The target was a 4Fe-4S ferredoxin from Eubacteriales.

Target sequence: MLLLRGTTLTARRKAGGKSTVYVAAKVTKEKCSGCKLCIFTCPDPNVIKFVKANKKVEVDETRCKGCGLCAAVCPKGALAVSSL

Starting antibody Fv, with heavy (HC) and light (LC) chains each numbered sequentially: VH: QVQLQESGPGLVKPSETLSLTCTVSGGSILSEVFLGGWIRQPPGKGLEWIGSIDSSGTTYYNPSLKSRVTISVDTSKNQFSLKMNSMTAADTAVYYCARLLKVRLPRPGYKEVAFVLYWGQGTLVTVSS VL: QSALTQPPSVSGAPGQRVAISCTGSSAYIGAHRYAHWYQQLPRTAPKLLIYGNSDHMSGVPDRFSGSQSGTSASLVITGLQPEDEADYFCQSYVSSLNVVVFGTGTKVTVL

The predicted pose of the binder on its target:
């Protein structure tokens, strides 16, 4: 696990030969419907939260390990794990 | 977007084996939270879960059908399959492949649940002499 | 035989409230507190509407709500619309047996 300026960075190589450095999952809020599936699929506690004010989810980048399950479950493609 | 597509014969003779394949596109079948599943619905009737398979190949079957059902997975092709032996007219139904999400929900004390996140379009299988 | 019983049909005029119950026998429902709900429009595959008793899938209007009390769950539609006419199924999961159980289904008719 790579730490950078109080943000947890996760660097890993996926099967299939990718060499891109991955950072924490990022939310495209305009795509998020607030269905919360990502919250319940995340293997770590308190990484993804539902914000009542806008009915969207947010990711705590300091806790995210970049596993990509949230992106796989999101029906709107609102979450992605990619380099910054 | 994840999509599921059933393929296989629409007509099966009595006593023969039904063989169906589900192809998953728009995402990998491999995951600790996703199961492949088969569900059927006789015309005008309700839904019956047939069985499920996880990414490790572990299978779970409806006890009423277990003796004649086999589900398998081919992760390299992003496919899972159903075989059902000894088909009868009572087995005529629309067969759906499904992607289930298996997660722990809060209250009380985090319970494991599974529910169908994505359904295939369904394929009618008629069992007729 | 299904372990989860639903009324075969319910009906209401546009704008009215309908409720669909989902009740388990003691042999099956005692292992679960969570119900999931599916909507099946005519000649289409079911789709997930509500999971975990009350959480909405994307695109589900606020007029749909789910709840659970004891061994019974309920799906409520307020402000009934013509497009809500469909079959509705509840579903539970018996984790100790790894078994998926669907309810008997309810046809909602909009008068």

Every structure, and every verdict on whether binding rose, fell or held, came from computation rather than measurement.

With HC Glu32Gly+Phe34Leu+Val103Ile+Pro106Asn included, the binder was predicted to underperform the starting sequence, our working design. In CDR-H1, Phe34 had rested on the target's Ala72 and Val73, whereas leucine only grazed Ala72. In CDR-H3, Ile103 lost target Thr41 and Asn106 scarcely reached target Phe40. Thinner hydrophobic packing probably outweighed small gains elsewhere.

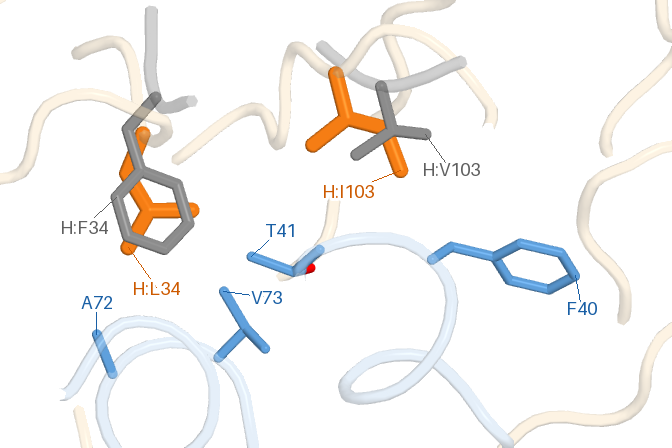
HC Val103Ile and Phe34Leu by target Phe40, Thr41, Ala72 and Val73, with old side chains gray, new ones orange and the target blue. The close-ups each come from a single predicted structure, whose polar contacts are dashed; the text follows the consensus of the predictions, so the two can differ.

Relative to the working design, LC Asp55Leu left the predicted association about the same. This CDR-L2 position traded a salt bridge with target Lys36 for packing against target Phe40, apparently an even exchange. We kept the aspartate.

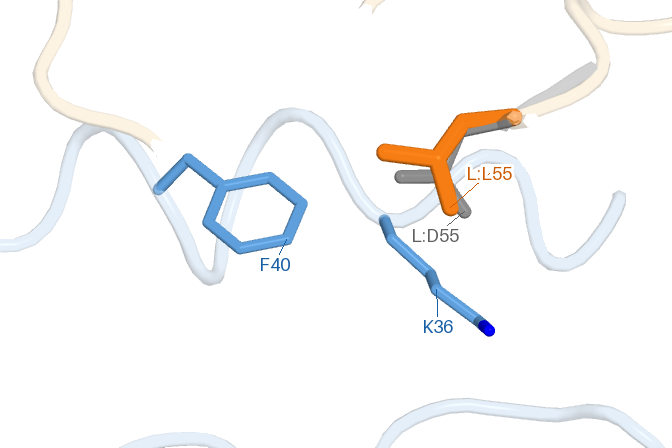
LC Asp55Leu with target Lys36 and Phe40.

On the next prediction, HC Leu101Asn+Tyr118Ile with LC His56Met+Met57Tyr made binding weaker. HC Leu101, in CDR-H3, had packed against target Thr41 and Val73; polar asparagine merely brushed them, and neighboring contacts loosened. That plausibly cost more than LC Tyr57 gained by reaching target Pro75.

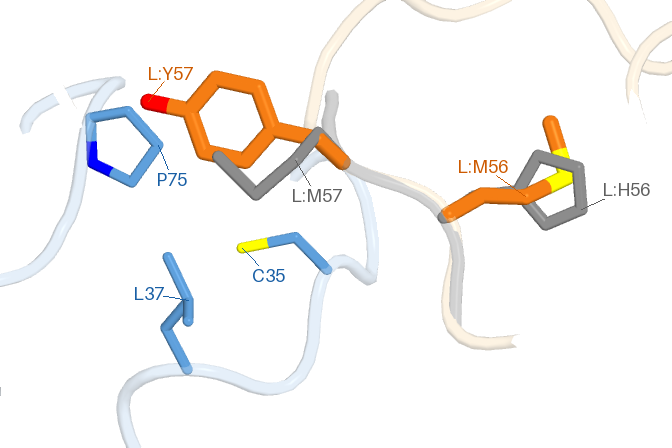
LC Met57Tyr and His56Met with target Cys35, Leu37 and Pro75.

Between the working design and HC Leu30Ser+Leu35Ser with LC Asp55Leu+Met57Tyr, neither was clearly the better predicted binder. Both HC positions lay off the interface. LC Leu55 repeated its trade and LC Tyr57 again added target Pro75, while HC Val103 lost target Thr41. Nothing was carried forward.

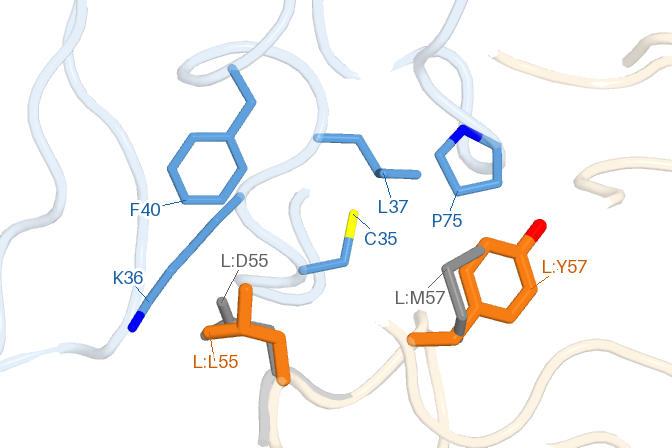
LC Met57Tyr and Asp55Leu with target Lys36, Leu37, Phe40 and Pro75.

HC Phe34Ser+Phe115Leu with LC Tyr51Leu+Asp55Glu rendered the modelled binder far less potent, and its pose shifted. Both HC positions lost their contacts. LC Tyr51, a framework residue, had hydrogen-bonded to the backbone of target Cys35 and Leu37, which a leucine side chain cannot do, and LC Glu55 lost the salt bridge. Removing three aromatic rings together likely unseated the interface.

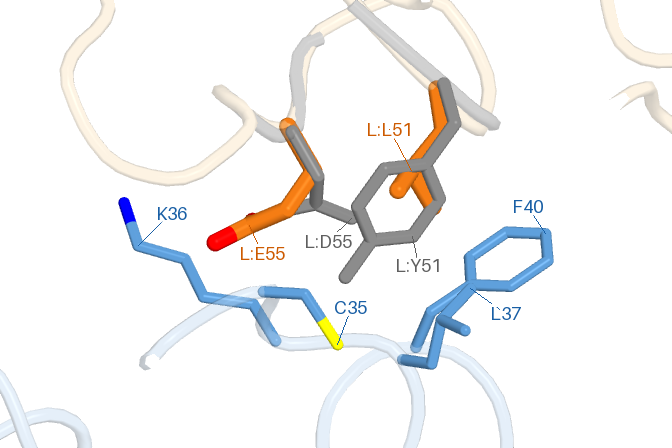
LC Tyr51Leu and Asp55Glu near target Cys35, Lys36, Leu37 and Phe40, with the old binder laid onto the new pose.

Benchmarked against the working design, HC Phe34Tyr+Leu117Ile+Tyr118Leu with LC Ser58Gly ranked lower for predicted binding. HC Tyr34 kept its packing and added hydrogen bonds to the backbone of target Ala72 and Val73. However, LC Gly58 gave up target Lys76, and HC Val103 slipped off target Thr41. Extra hydrogen bonds did not guarantee a gain.

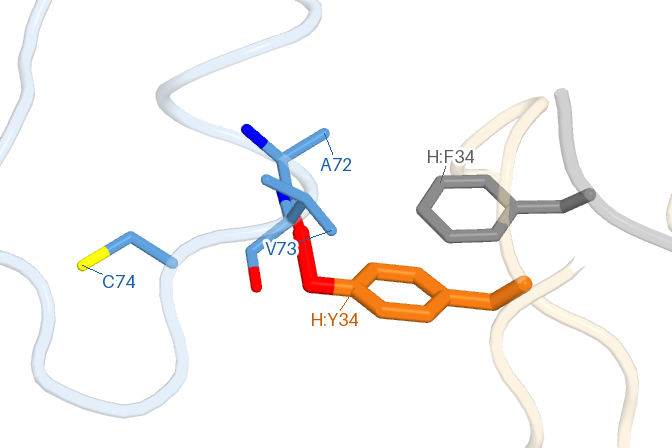
HC Phe34Tyr with target Ala72, Val73 and Cys74.

Carrying HC Glu32Arg+Val103Leu+Gly109Ser and LC Met57Tyr, the binder was expected to outbind the working design, and so replaced it. HC Leu103 held both target Phe40 and Thr41, HC Arg32 grazed target Leu69, and HC Ser109 made no lasting contact. LC Tyr57 spanned target Leu37 and Pro75, while neighboring Ser58 engaged target Ser33 and Pro75. Broader packing may explain the gain, but no substitution was isolated, and LC Tyr57 had already appeared without an overall benefit.

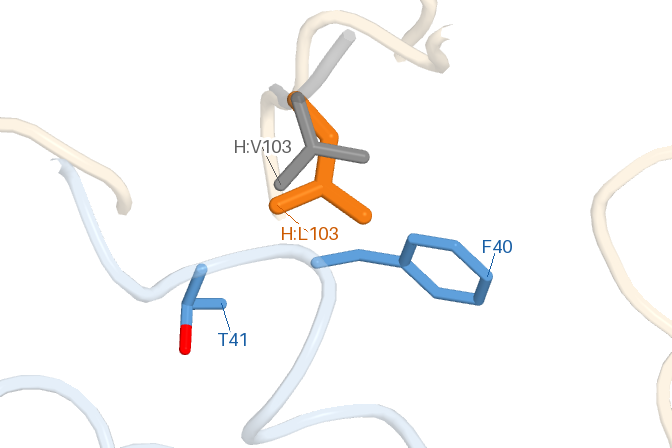
HC Val103Leu with target Phe40 and Thr41.

Relative to this new working design, HC Phe34Tyr+Leu105Met with LC Tyr51Leu+Ser58Trp greatly weakened the predicted association. The pose moved: LC Leu51 lost the backbone hydrogen bond to target Cys35, and bulky LC Trp58 settled against target Ser33 and Cys35, away from Pro75. HC Met105 still met target Phe40, but HC Pro106 did not, and the salt bridge to target Lys36 broke.

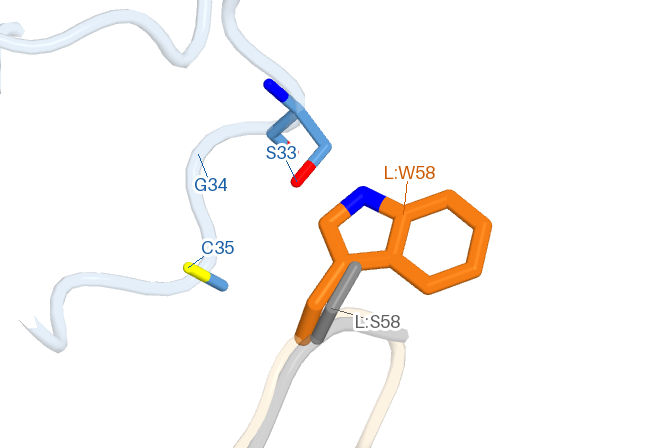
LC Ser58Trp near target Ser33, Gly34 and Cys35, with the old binder laid onto the new pose.

On the following prediction, HC Leu117Asp made binding stronger, and it joined the working design. This CDR-H3 leucine had only skimmed target Leu37 and Val73, and aspartate made no stable contact. HC Leu101 now packed on target Leu37, so the loop may have settled better, though the contacts did not fully explain the gain.

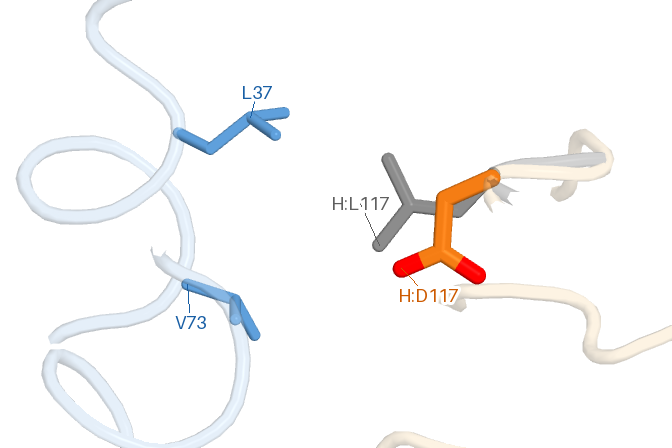
HC Leu117Asp with target Leu37 and Val73.

Of the working design and HC Arg32Lys+Phe34Tyr with LC Tyr57Thr+Ser58Ile, the working design was by far the better predicted binder. The variant had no reliable pose from which to read contacts. Threonine may have been too short to span target Leu37 and Pro75, and isoleucine lacks the hydroxyl that LC Ser58 offered target Ser33.

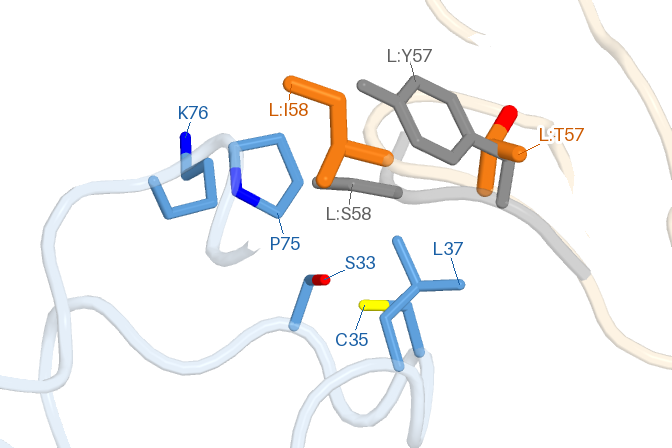
LC Ser58Ile and Tyr57Thr with target Ser33, Leu37, Pro75 and Lys76.

HC Val33Phe+Tyr118Leu with LC Tyr57Ile+Ser58Arg rendered the binder much less potent in the model, again without a trustworthy pose. HC Val33 had packed on target Leu69, and the same LC pair was disturbed, this time putting a positive charge where serine had met target Lys76. Crowding or repulsion was possible, but unconfirmed.

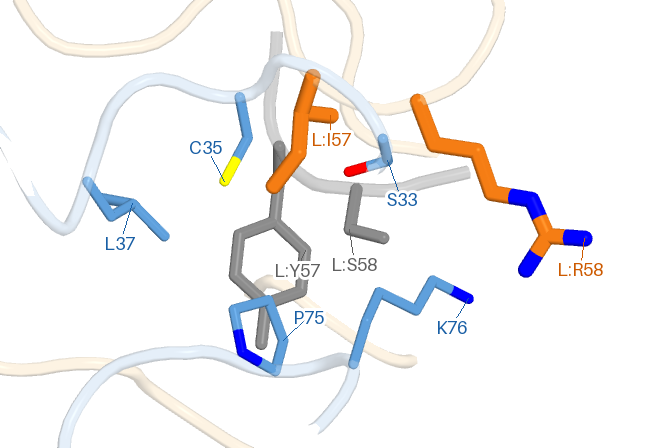
LC Ser58Arg and Tyr57Ile with target Ser33, Leu37, Pro75 and Lys76.

Compared with the working design, HC Arg32Ala+Phe34Ile+Gly36Trp+Leu103Val ranked lower for computed binding. Ile34 lost target Ala72 and Val73, the shorter Val103 lost target Thr41, and neither Ala32 nor Trp36 engaged the target. A new hydrogen bond from HC Arg99 to the backbone of target Ala72 apparently could not compensate.

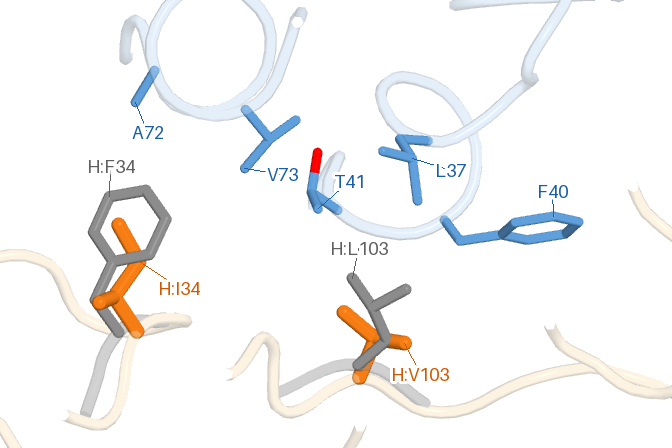
HC Leu103Val and Phe34Ile with target Phe40, Thr41, Ala72 and Val73.

With LC Val99Leu included, the binder was predicted to track the working design closely. Neither side chain at this CDR-L3 position made steady contact with the target, and valine stayed.

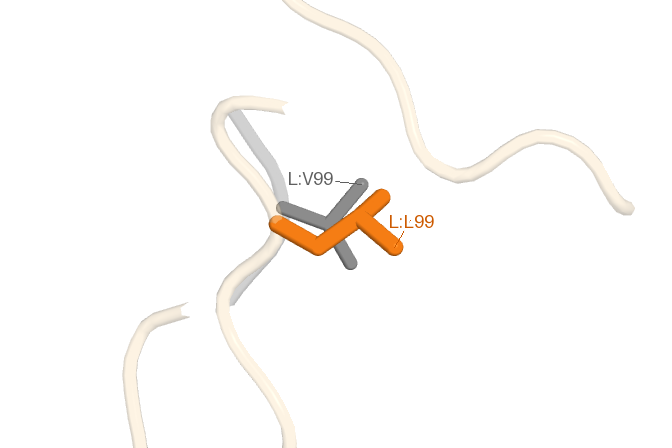
LC Val99Leu, with no target residue close enough to draw.

Relative to the working design, HC Leu101Tyr sharply weakened the modelled association. Tyrosine kept target Leu37 and Val73 and added both packing and a hydrogen bond at target Thr41, and LC Asp62 gained a salt bridge to target Lys55. Yet HC Leu103 lost target Thr41. The contacts alone did not explain so large a drop; perhaps the ring crowded a site suited to leucine.

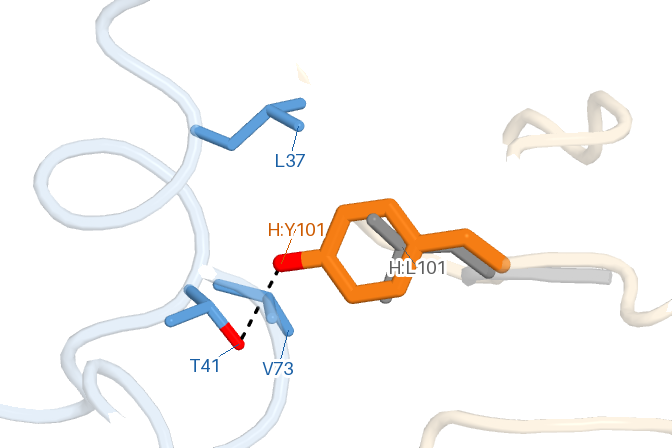
HC Leu101Tyr with target Leu37, Thr41 and Val73.

By prediction, HC Val33Ile+Leu101Phe with LC Tyr51Ile+His56Phe made binding far weaker, leaving no dependable pose. This step again put a ring at HC 101 and removed the LC Tyr51 hydroxyl that bonded to target Cys35. Either could have contributed.

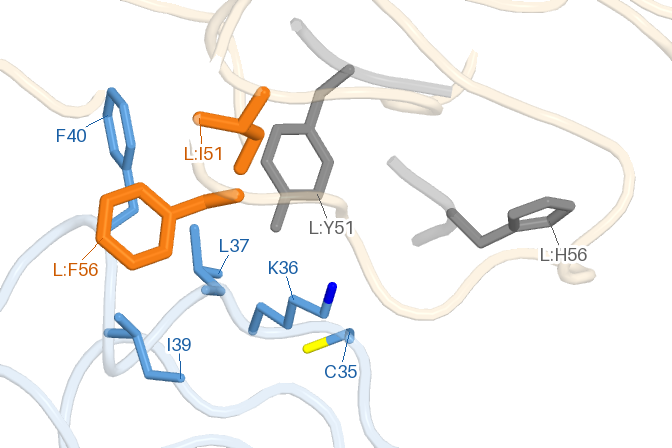
LC Tyr51Ile and His56Phe with target Cys35, Lys36, Leu37 and Phe40.

Between the working design and HC Ser55His+Leu103Ile with LC Ser54Asp+Asp55Leu, the prediction favored the working design. HC His55 and LC Asp54 stayed off the target, and LC Leu55 made its previously neutral trade. HC Ile103 kept target Thr41 but lost Phe40, making it a plausible, though untested, culprit.

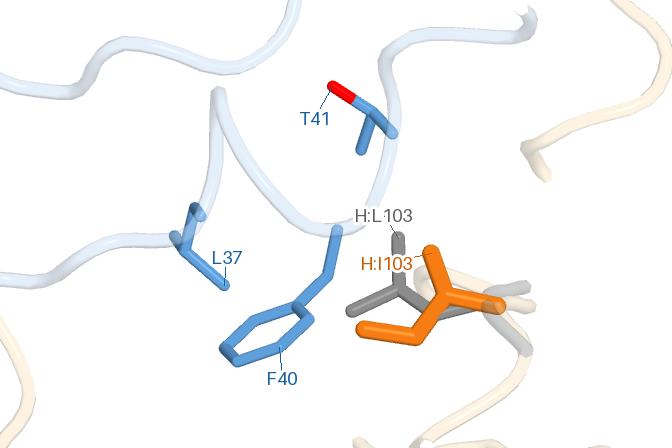
HC Leu103Ile with target Leu37, Phe40 and Thr41.

The best design overall therefore carried HC Glu32Arg+Val103Leu+Gly109Ser+Leu117Asp and LC Met57Tyr. It was predicted to bind far better than the start, with a confidently modelled interface.

Final sequence: VH: QVQLQESGPGLVKPSETLSLTCTVSGGSILSRVFLGGWIRQPPGKGLEWIGSIDSSGTTYYNPSLKSRVTISVDTSKNQFSLKMNSMTAADTAVYYCARLLKLRLPRPSYKEVAFVDYWGQGTLVTVSS VL: QSALTQPPSVSGAPGQRVAISCTGSSAYIGAHRYAHWYQQLPRTAPKLLIYGNSDHYSGVPDRFSGSQSGTSASLVITGLQPEDEADYFCQSYVSSLNVVVFGTGTKVTVL

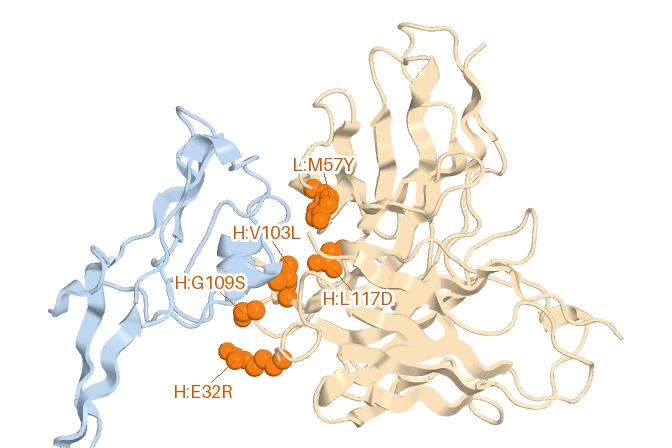
The final complex, target pale blue and binder pale orange, with side chains that differ from the start as orange spheres.

So what did this target want? The predictions favored hydrophobic cover for its helical residues: HC Val33 on Leu69, an aromatic HC Phe34 on Ala72 and Val73, HC Leu101 on Leu37 and Val73, HC Leu103 across Phe40 and Thr41, HC Leu105 and Pro106 on Phe40, and HC Phe115 on Leu37. Toward the target's loops, they favored rings and hydroxyls: LC Tyr51 bonding to the Cys35 backbone while packing on Leu37 and Phe40, LC Tyr57 spanning Leu37 and Pro75, and a small LC Ser58 bonding to Ser33. LC 55 accepted either aspartate for target Lys36 or leucine for target Phe40, and HC 117 did better as aspartate than as leucine.

The predictions argued most directly against tyrosine at HC 101. With less certainty, since these substitutions came in groups, they also disfavored asparagine or phenylalanine there, isoleucine at HC 103, and replacing HC Phe34, LC Tyr51 or LC Ser58. Above all, they favored preserving the fitted packing over simply adding contacts.